Fitting a minibinder to a B box-type domain-containing protein

A methionine projects from a helix of the target, offering a flexible, hydrophobic side chain at a site rich in charged residues. The target is a B box-type domain-containing protein from Candidatus Micrarchaeota, and the sequence shown may be one domain of it.

Target sequence: MTTFCERCKREIYRYEVCDYCGRKICNNCMKSSQRATKTKRLVICKDCWSDMEKRKAYKSGRAFNEPVETHIM

Starting binder, 89 residues: SLEMYIEDQKDFILTWVDNVLDGIPDPEVDALMAEVKKAKTLEELIEIIEKLLEWVERYIKKNPEKAAKGEQGKKNLEKLLEEVKKAAS

Computed backbone of the complex, before any changes:
Amino acid sequence: MTTFCERCKREIYRYEVCDYCGRKICNNCMKSSQRATKTKRLVICKDCWSDMEKRKAYKSGRAFNEPVETHIM
Amino acid sequence: SLEMYIEDQKDFILTWVDNVLDGIPDPEVDALMAEVKKAKTLEELIEIIEKLLEWVERYIKKNPEKAAKGEQGKKNLEKLLEEVKKAAS
Repeated sequence: MTTFCERCKREIYRYEVCDYCGRKICNNCMKSSQRATKTKRLVICKDCWSDMEKRKAYKSGRAFNEPVETHIM
Repeated sequence: SLEMYIEDQKDFILTWVDNVLDGIPDPEVDALMAEVKKAKTLEELIEIIEKLLEWVERYIKKNPEKAAKGEQGKKNLEKLLEEVKKAAS
């Protein structure tokens, strides 16, 4: 089965899912990956690496979280 | 270490330029990218980042179809500039 990289639009067979935007990305569009815990792996794409909040979350070993409705309502 | 921190910011900046260009080269940025690669201090990075902010404004004017990506890139680089200035103070 084939799919397309959602960043560069190339057809690919193997993809990662960026944990910071949710897109399916090829290896070239992946910036970094790491083991956040023994059972959890994080992947960040090149676009999300340019987002300071997402980059900070990745470097701290956290998935990107929006403030849960703590907000506002 | 400080040296590792500086290299990490250079990696951010080079990736950032590539994202803004999005496959369309712009010779105006080549000299700035070379300056990034040679930078050794936070103060040098600050100067280069300020020049990159001026560059992205010109790039958006030249490539209005890229304005959304360029404006987001500008916001992202402004946040980096604030972080690097804090680290240098």

Every structure described here, and every gain, loss or neutral effect, is a computational estimate rather than a measurement.

The methionine is target Met52, and at the start it lies against the binder's Phe12, on helix 1, and Leu80, on helix 4. Binder Asp8 pairs with target Arg55 and Lys59, while binder Asp11, Thr15, Asn19 and Asn76 supply hydrogen bonds. Each design below makes substitutions in the parent sequence, meaning the best binder up to that point.

Design 1. L53I alters a helix 3 leucine with no steady target contact, and L80K replaces the leucine resting on target Met52. The prediction is that the pair strengthens binding, and it becomes the parent sequence. Lys80 still lies against Met52, probably through its hydrocarbon stem, despite the like charge of target Arg55 nearby. Binder Asp11 and Asp18 gain salt bridges to target Arg55 and Lys46, respectively, while binder Glu83 loses one to target Lys56. The new pairings may explain the gain, but this design alone cannot credit either substitution.

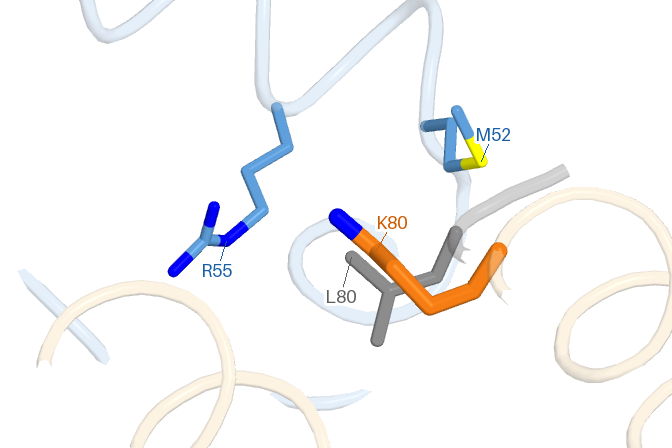
L80K, with the old side chain in gray, the new one in orange, and target Met52 and Arg55 in blue. Only one of the repeated predictions is pictured each time, with dashes for its possible hydrogen bonds; the description keeps to bonds found in a majority of the models.

Design 2. T15F and W16H change neighbors on helix 1. Thr15 hydrogen-bonds to target Lys31 and touches target Trp49, while Trp16 only grazes target Ser50. In summary, the pair is a large predicted setback. The variant has no reliable placement on the target. A phenyl ring cannot make threonine's hydrogen bond and may be too bulky here, although the histidine could also be responsible.

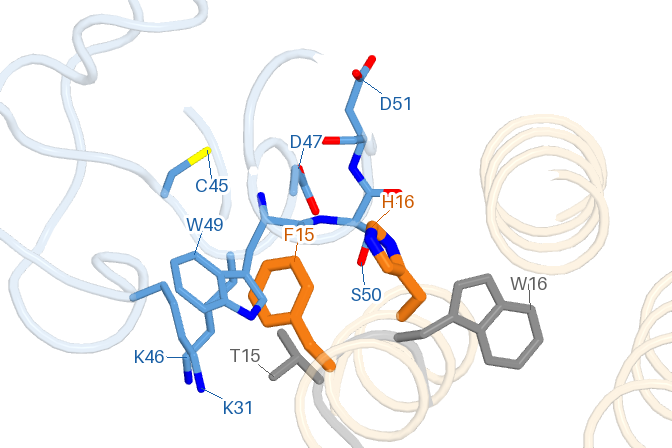
T15F and W16H, with target Lys31, Lys46, Trp49 and Ser50.

Design 3. N19D is combined with K79Q. On helix 1, Asn19 hydrogen-bonds to the target's Arg7, Ser50 and Lys46 backbone, whereas Lys79 on helix 4 just brushes target Met52. With these substitutions, the binder is expected to rank far below the parent sequence. No dependable complex emerges. Aspartate keeps the shape of asparagine but cannot donate a hydrogen bond to a backbone carbonyl, which is a plausible cause.

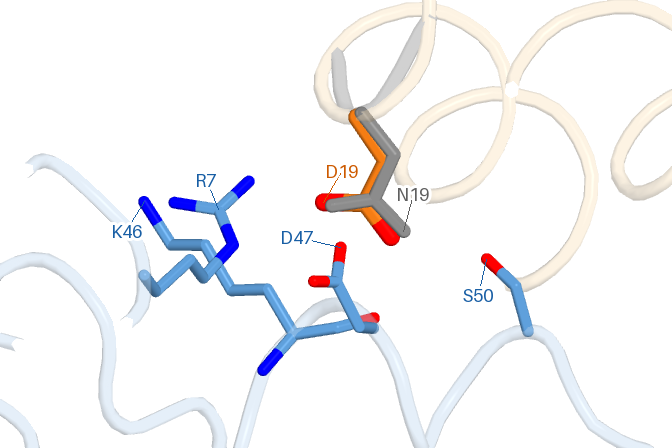
N19D, with target Arg7, Lys46, Asp47 and Ser50.

Design 4. K80L returns the lysine on target Met52 to leucine while keeping binder Ile53. The variant is predicted to bind more weakly than the parent sequence. Its position on the target becomes uncertain. Because only one residue changes, the comparison suggests that Lys80 contributes to the gain in design 1, even though leucine looks the more natural partner for methionine.

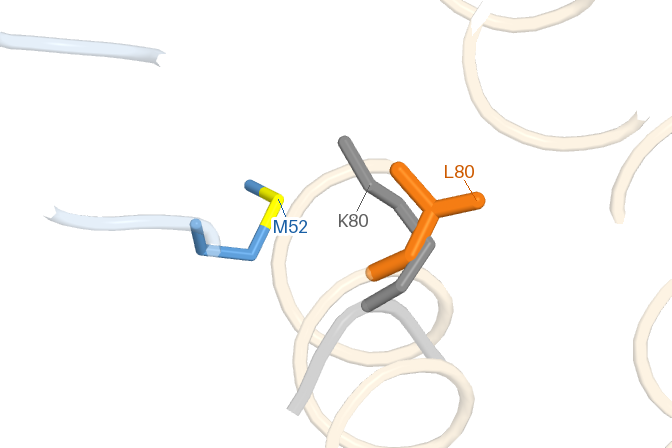
K80L, with target Met52.

Design 5. K80R offers a different positive side chain at the same spot, beside target Met52 and Arg55. The expectation is that it weakens binding greatly. With no convincing bound structure, the cause is open, but the broad guanidinium group may fit less easily next to another arginine. Positive charge alone does not seem to explain the preference for lysine.

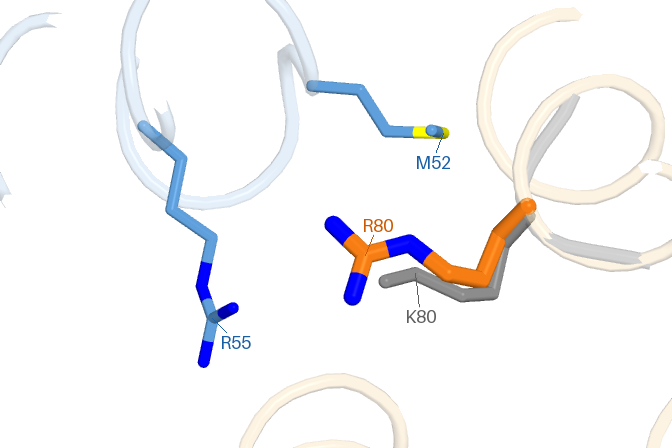
K80R, with target Met52 and Arg55.

Design 6. D11Y and D18N remove two negative charges from helix 1. Asp11 forms salt bridges with target Lys31 and Arg55 and a hydrogen bond with target Trp49, and Asp18 pairs with target Lys46. The computed result is a severe setback. The binder cannot be placed with confidence, perhaps because neither neutral replacement can sustain salt bridges to this basic surface.

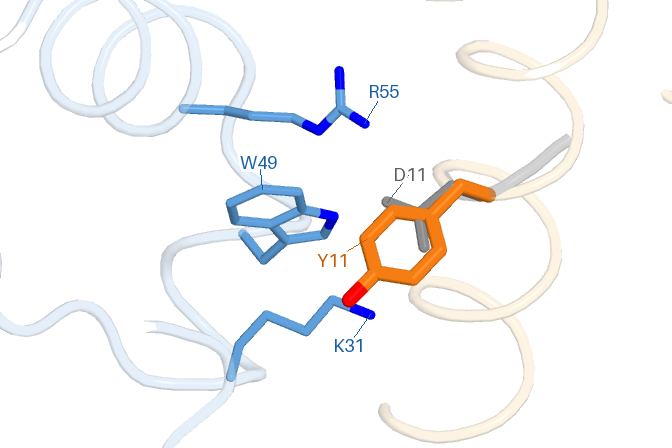
D11Y, with target Lys31, Trp49 and Arg55.

Design 7. N76D and K80M both lie on helix 4, where Asn76 hydrogen-bonds to the backbone of target Ser50 and Lys80 leans on target Met52. With both, the binder is predicted to rank far below the parent sequence. Its bound arrangement is unresolved. Losing the amide donor or the lysine could each matter, and the new negative charge would also sit near target Asp51.

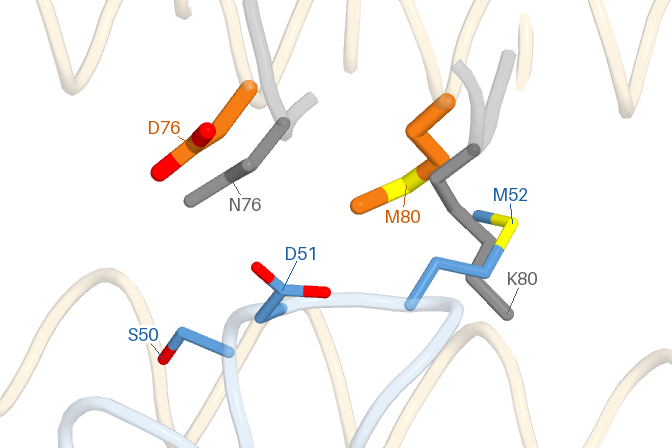
N76D and K80M, with target Ser50, Asp51 and Met52.

Design 8. D11I and D18H replace the aspartates that between them engage target Lys31, Lys46, Trp49 and Arg55. This variant is expected to show much weaker binding than the parent sequence. No trustworthy contacts can be assigned. Isoleucine has neither charge nor side-chain hydrogen bonding, so loss of the Asp11 network is a likely, though not isolated, cause.

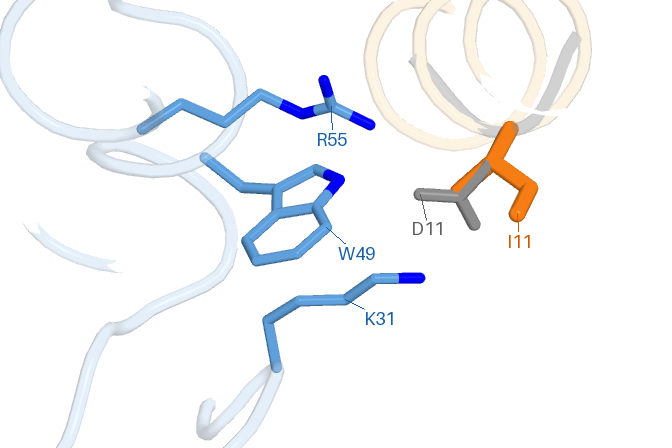
D11I, with target Lys31, Trp49 and Arg55.

Design 9. D11G and N19S shorten two helix 1 residues, the first reaching target Lys31, Trp49 and Arg55, and the second target Arg7, Lys46 and Ser50. The prediction is that they weaken binding sharply. The model finds no clear binding position. Glycine removes the carboxylate and tends to loosen helices, while serine is probably too short to span the asparagine's partners.

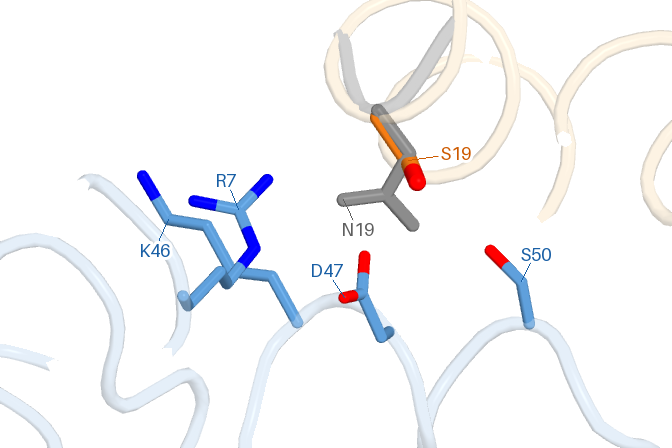
N19S, with target Arg7, Lys46 and Ser50.

Design 10. W16L puts leucine in place of the helix 1 tryptophan that scarcely reaches target Ser50. In summary, it is a large predicted improvement, and it joins the parent sequence. Leu16 now packs against Ser50. On helix 4, Asn76 hydrogen-bonds to the backbone of target Met52, and Lys79 touches Met52 and pairs with target Glu53. The salt bridge from binder Asp18 to target Lys46 is lost, so it appears dispensable. The smaller side chain may let both helices settle more snugly on the target. Size is unlikely to be the whole explanation, since histidine fares poorly here when paired with T15F.

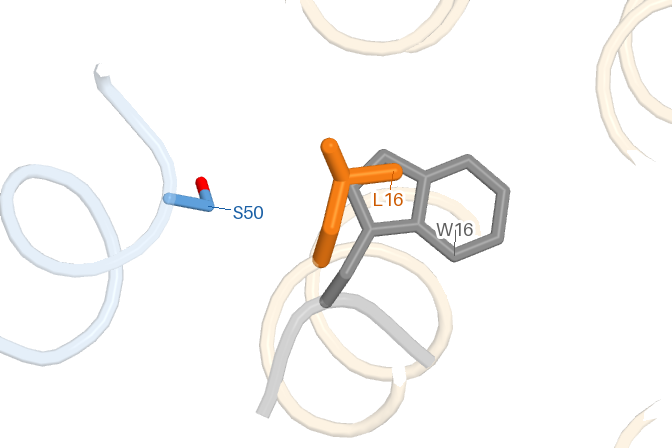
W16L, with target Ser50.

Design 11. D8S replaces the helix 1 aspartate paired with target Arg55 and Lys59, and N76Q lengthens the asparagine that contacts target Asp51 and the Met52 backbone. With these, the modelled binder ranks far below the parent sequence. Its docking is uncertain. Serine gives up two salt bridges, and glutamine's extra methylene may carry the amide past its backbone partner.

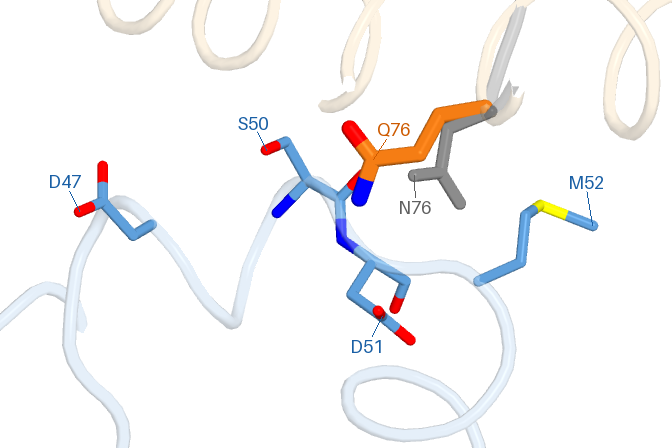
N76Q, with target Ser50, Asp51 and Met52.

Design 12. K69Q changes a helix 4 lysine with no lasting target contact, while N76D makes the residue against target Asp51 and Met52 acidic. The variant is predicted to bind far more weakly than the parent sequence. No reliable complex results. Suspicion falls mainly on Asp76, which lacks the amide donor and may repel target Asp51, although it is not tested alone.

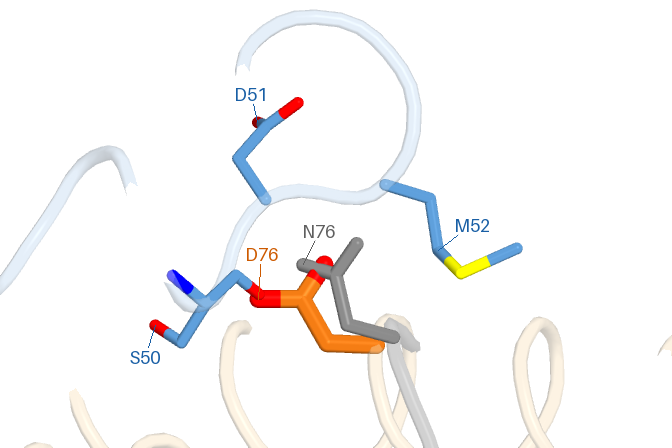
N76D, with target Ser50, Asp51 and Met52.

Design 13. D11M removes the carboxylate held by target Lys31, Trp49 and Arg55, and E83W enlarges a helix 4 residue that now touches target Met52. The expectation is that the pair greatly weakens binding. The binder docks differently, with Met11 against target Glu53 and Phe64, and Trp83 against target Asn65, Glu66 and Pro67. These new contacts apparently fail to make up for the original interface.

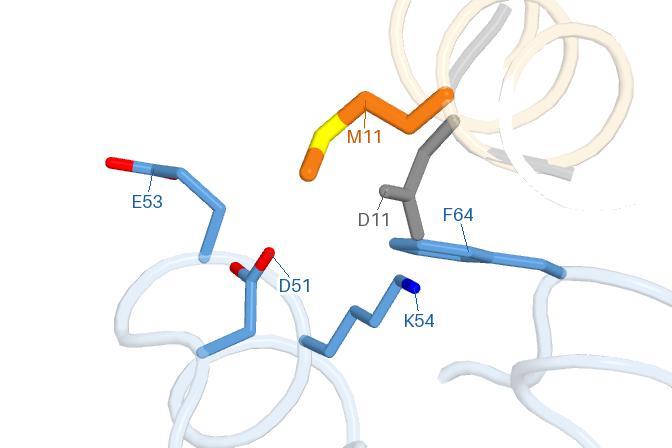
D11M, with target Asp51, Glu53, Lys54 and Phe64.

Design 14. F12T removes the ring lying across target Ser50, Met52 and Arg55, and K79R changes the lysine that meets target Met52 and Glu53. The computed outcome is a major setback. The variant has no well-defined place on the target. Arginine preserves the charge at binder position 79, so the likelier cause is that threonine cannot cover the surface that phenylalanine does.

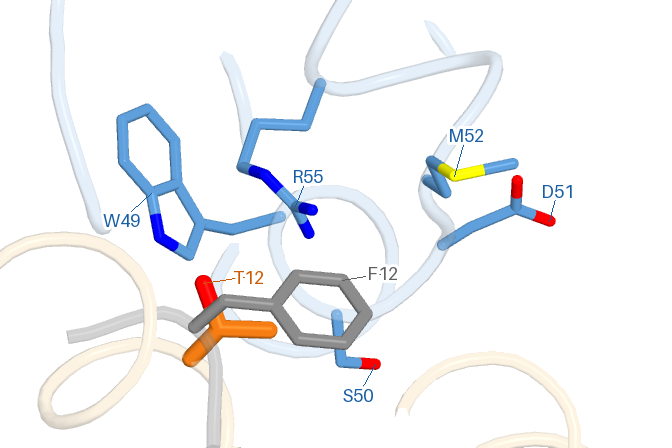
F12T, with target Ser50, Met52 and Arg55.

Design 15. Q72S and K79L alter helix 4, where Gln72 skims target Asp51 and Lys79 touches target Met52 while pairing with target Glu53. With both, the binder is predicted to rank above the parent sequence, and both are carried forward. Ser72 makes no steady target contact, and Leu79 keeps the contact with Met52 without the salt bridge. Hydrophobic packing may be worth more here than an exposed ion pair, but the two substitutions cannot be separated.

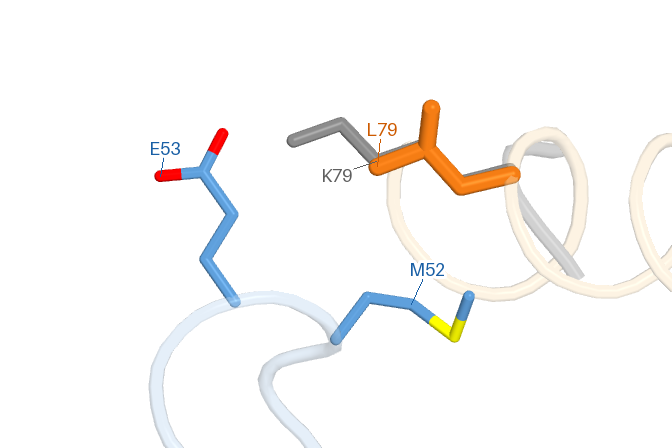
K79L, with target Met52 and Glu53.

Design 16. T15I replaces the threonine against target Trp49, and D22P changes a loop residue with no steady target contact. The variant is expected to show far weaker binding than the parent sequence. Its contacts cannot be established. Isoleucine trades a hydroxyl for extra bulk, and proline may distort the backbone just after helix 1, so either could be responsible.

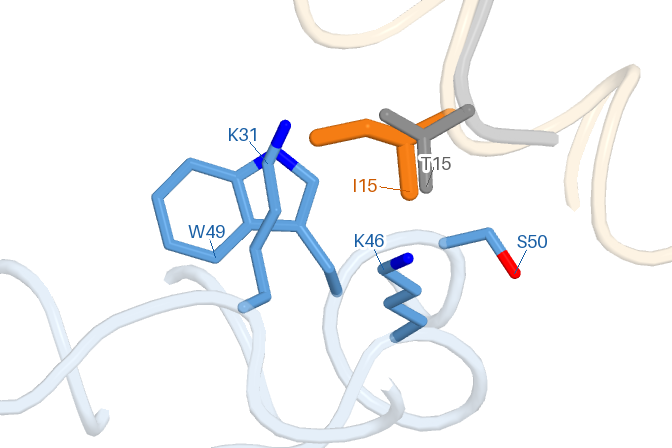
T15I, with target Lys31, Lys46, Trp49 and Ser50.

Design 17. L21V on helix 1 and E47R on helix 3 change residues that do not consistently touch the target. The prediction is that they leave binding about the same, and the parent sequence is kept. Neither new side chain gains a steady contact, which probably explains why even a charge reversal is tolerated.

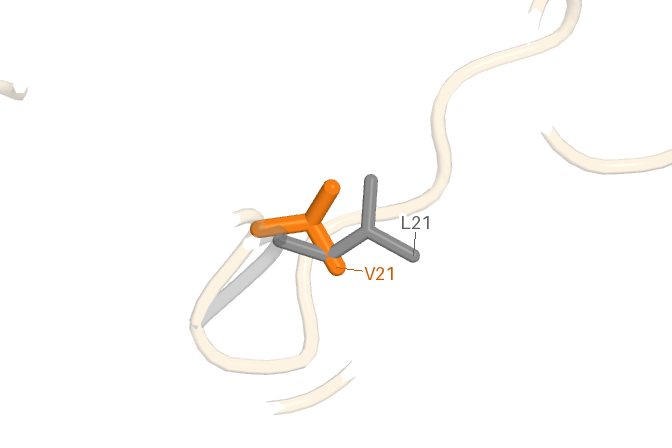
L21V, with no target residue near enough to be drawn.

Design 18. F12W enlarges the aromatic residue on target Ser50, Met52 and Arg55. In summary, it is a predicted setback. Trp12 keeps those contacts, adds packing on target Trp49 and hydrogen-bonds to its backbone, and binder Thr15 regains a hydrogen bond to target Lys31. However, binder Asp11 loses its salt bridge to target Arg55. The larger ring may disturb that pairing at a cost that the added contacts do not repay.

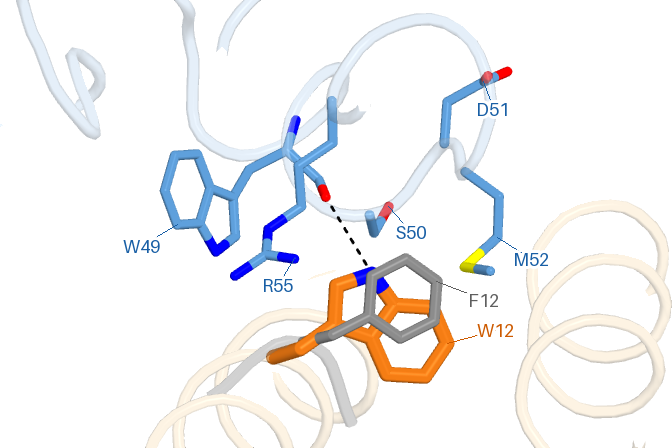
F12W, with target Trp49, Ser50, Met52 and Arg55.

The best binder overall is design 15, which carries W16L, L53I, Q72S, K79L and L80K. It is predicted to bind far better than the starting design, and its interface is modelled with confidence.

Final sequence: SLEMYIEDQKDFILTLVDNVLDGIPDPEVDALMAEVKKAKTLEELIEIIEKLIEWVERYIKKNPEKAAKGESGKKNLELKLEEVKKAAS

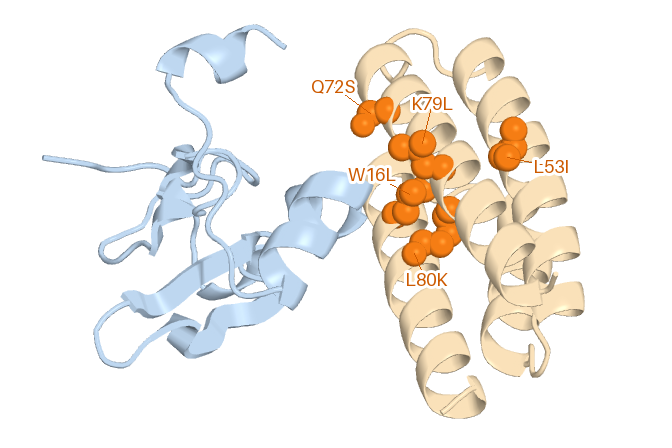
The whole final complex, with the target in pale blue, the binder in pale orange, and side chains that differ from the start as orange spheres.

The predictions favor a binder whose helix 1 meets the target's Lys31, Arg55 and Lys59 with aspartates at positions 8 and 11. The same helix does best with phenylalanine at 12, a small polar threonine at 15, and leucine at 16 against target Ser50. Asparagines at binder positions 19 and 76 appear to have the length and donor group needed to reach the target backbone. Helix 4 surrounds target Met52 with Asn76, Leu79, Lys80 and Glu83, and lysine is preferred to leucine or arginine at 80.

The predictions argue against removing the carboxylates at 8 and 11, altering either asparagine, adding bulk at 15 or resizing the side chain at 12. Most of these warnings come from paired substitutions, so the firmest are those tested singly: avoid tryptophan at binder positions 12 and 16, and leucine or arginine at 80.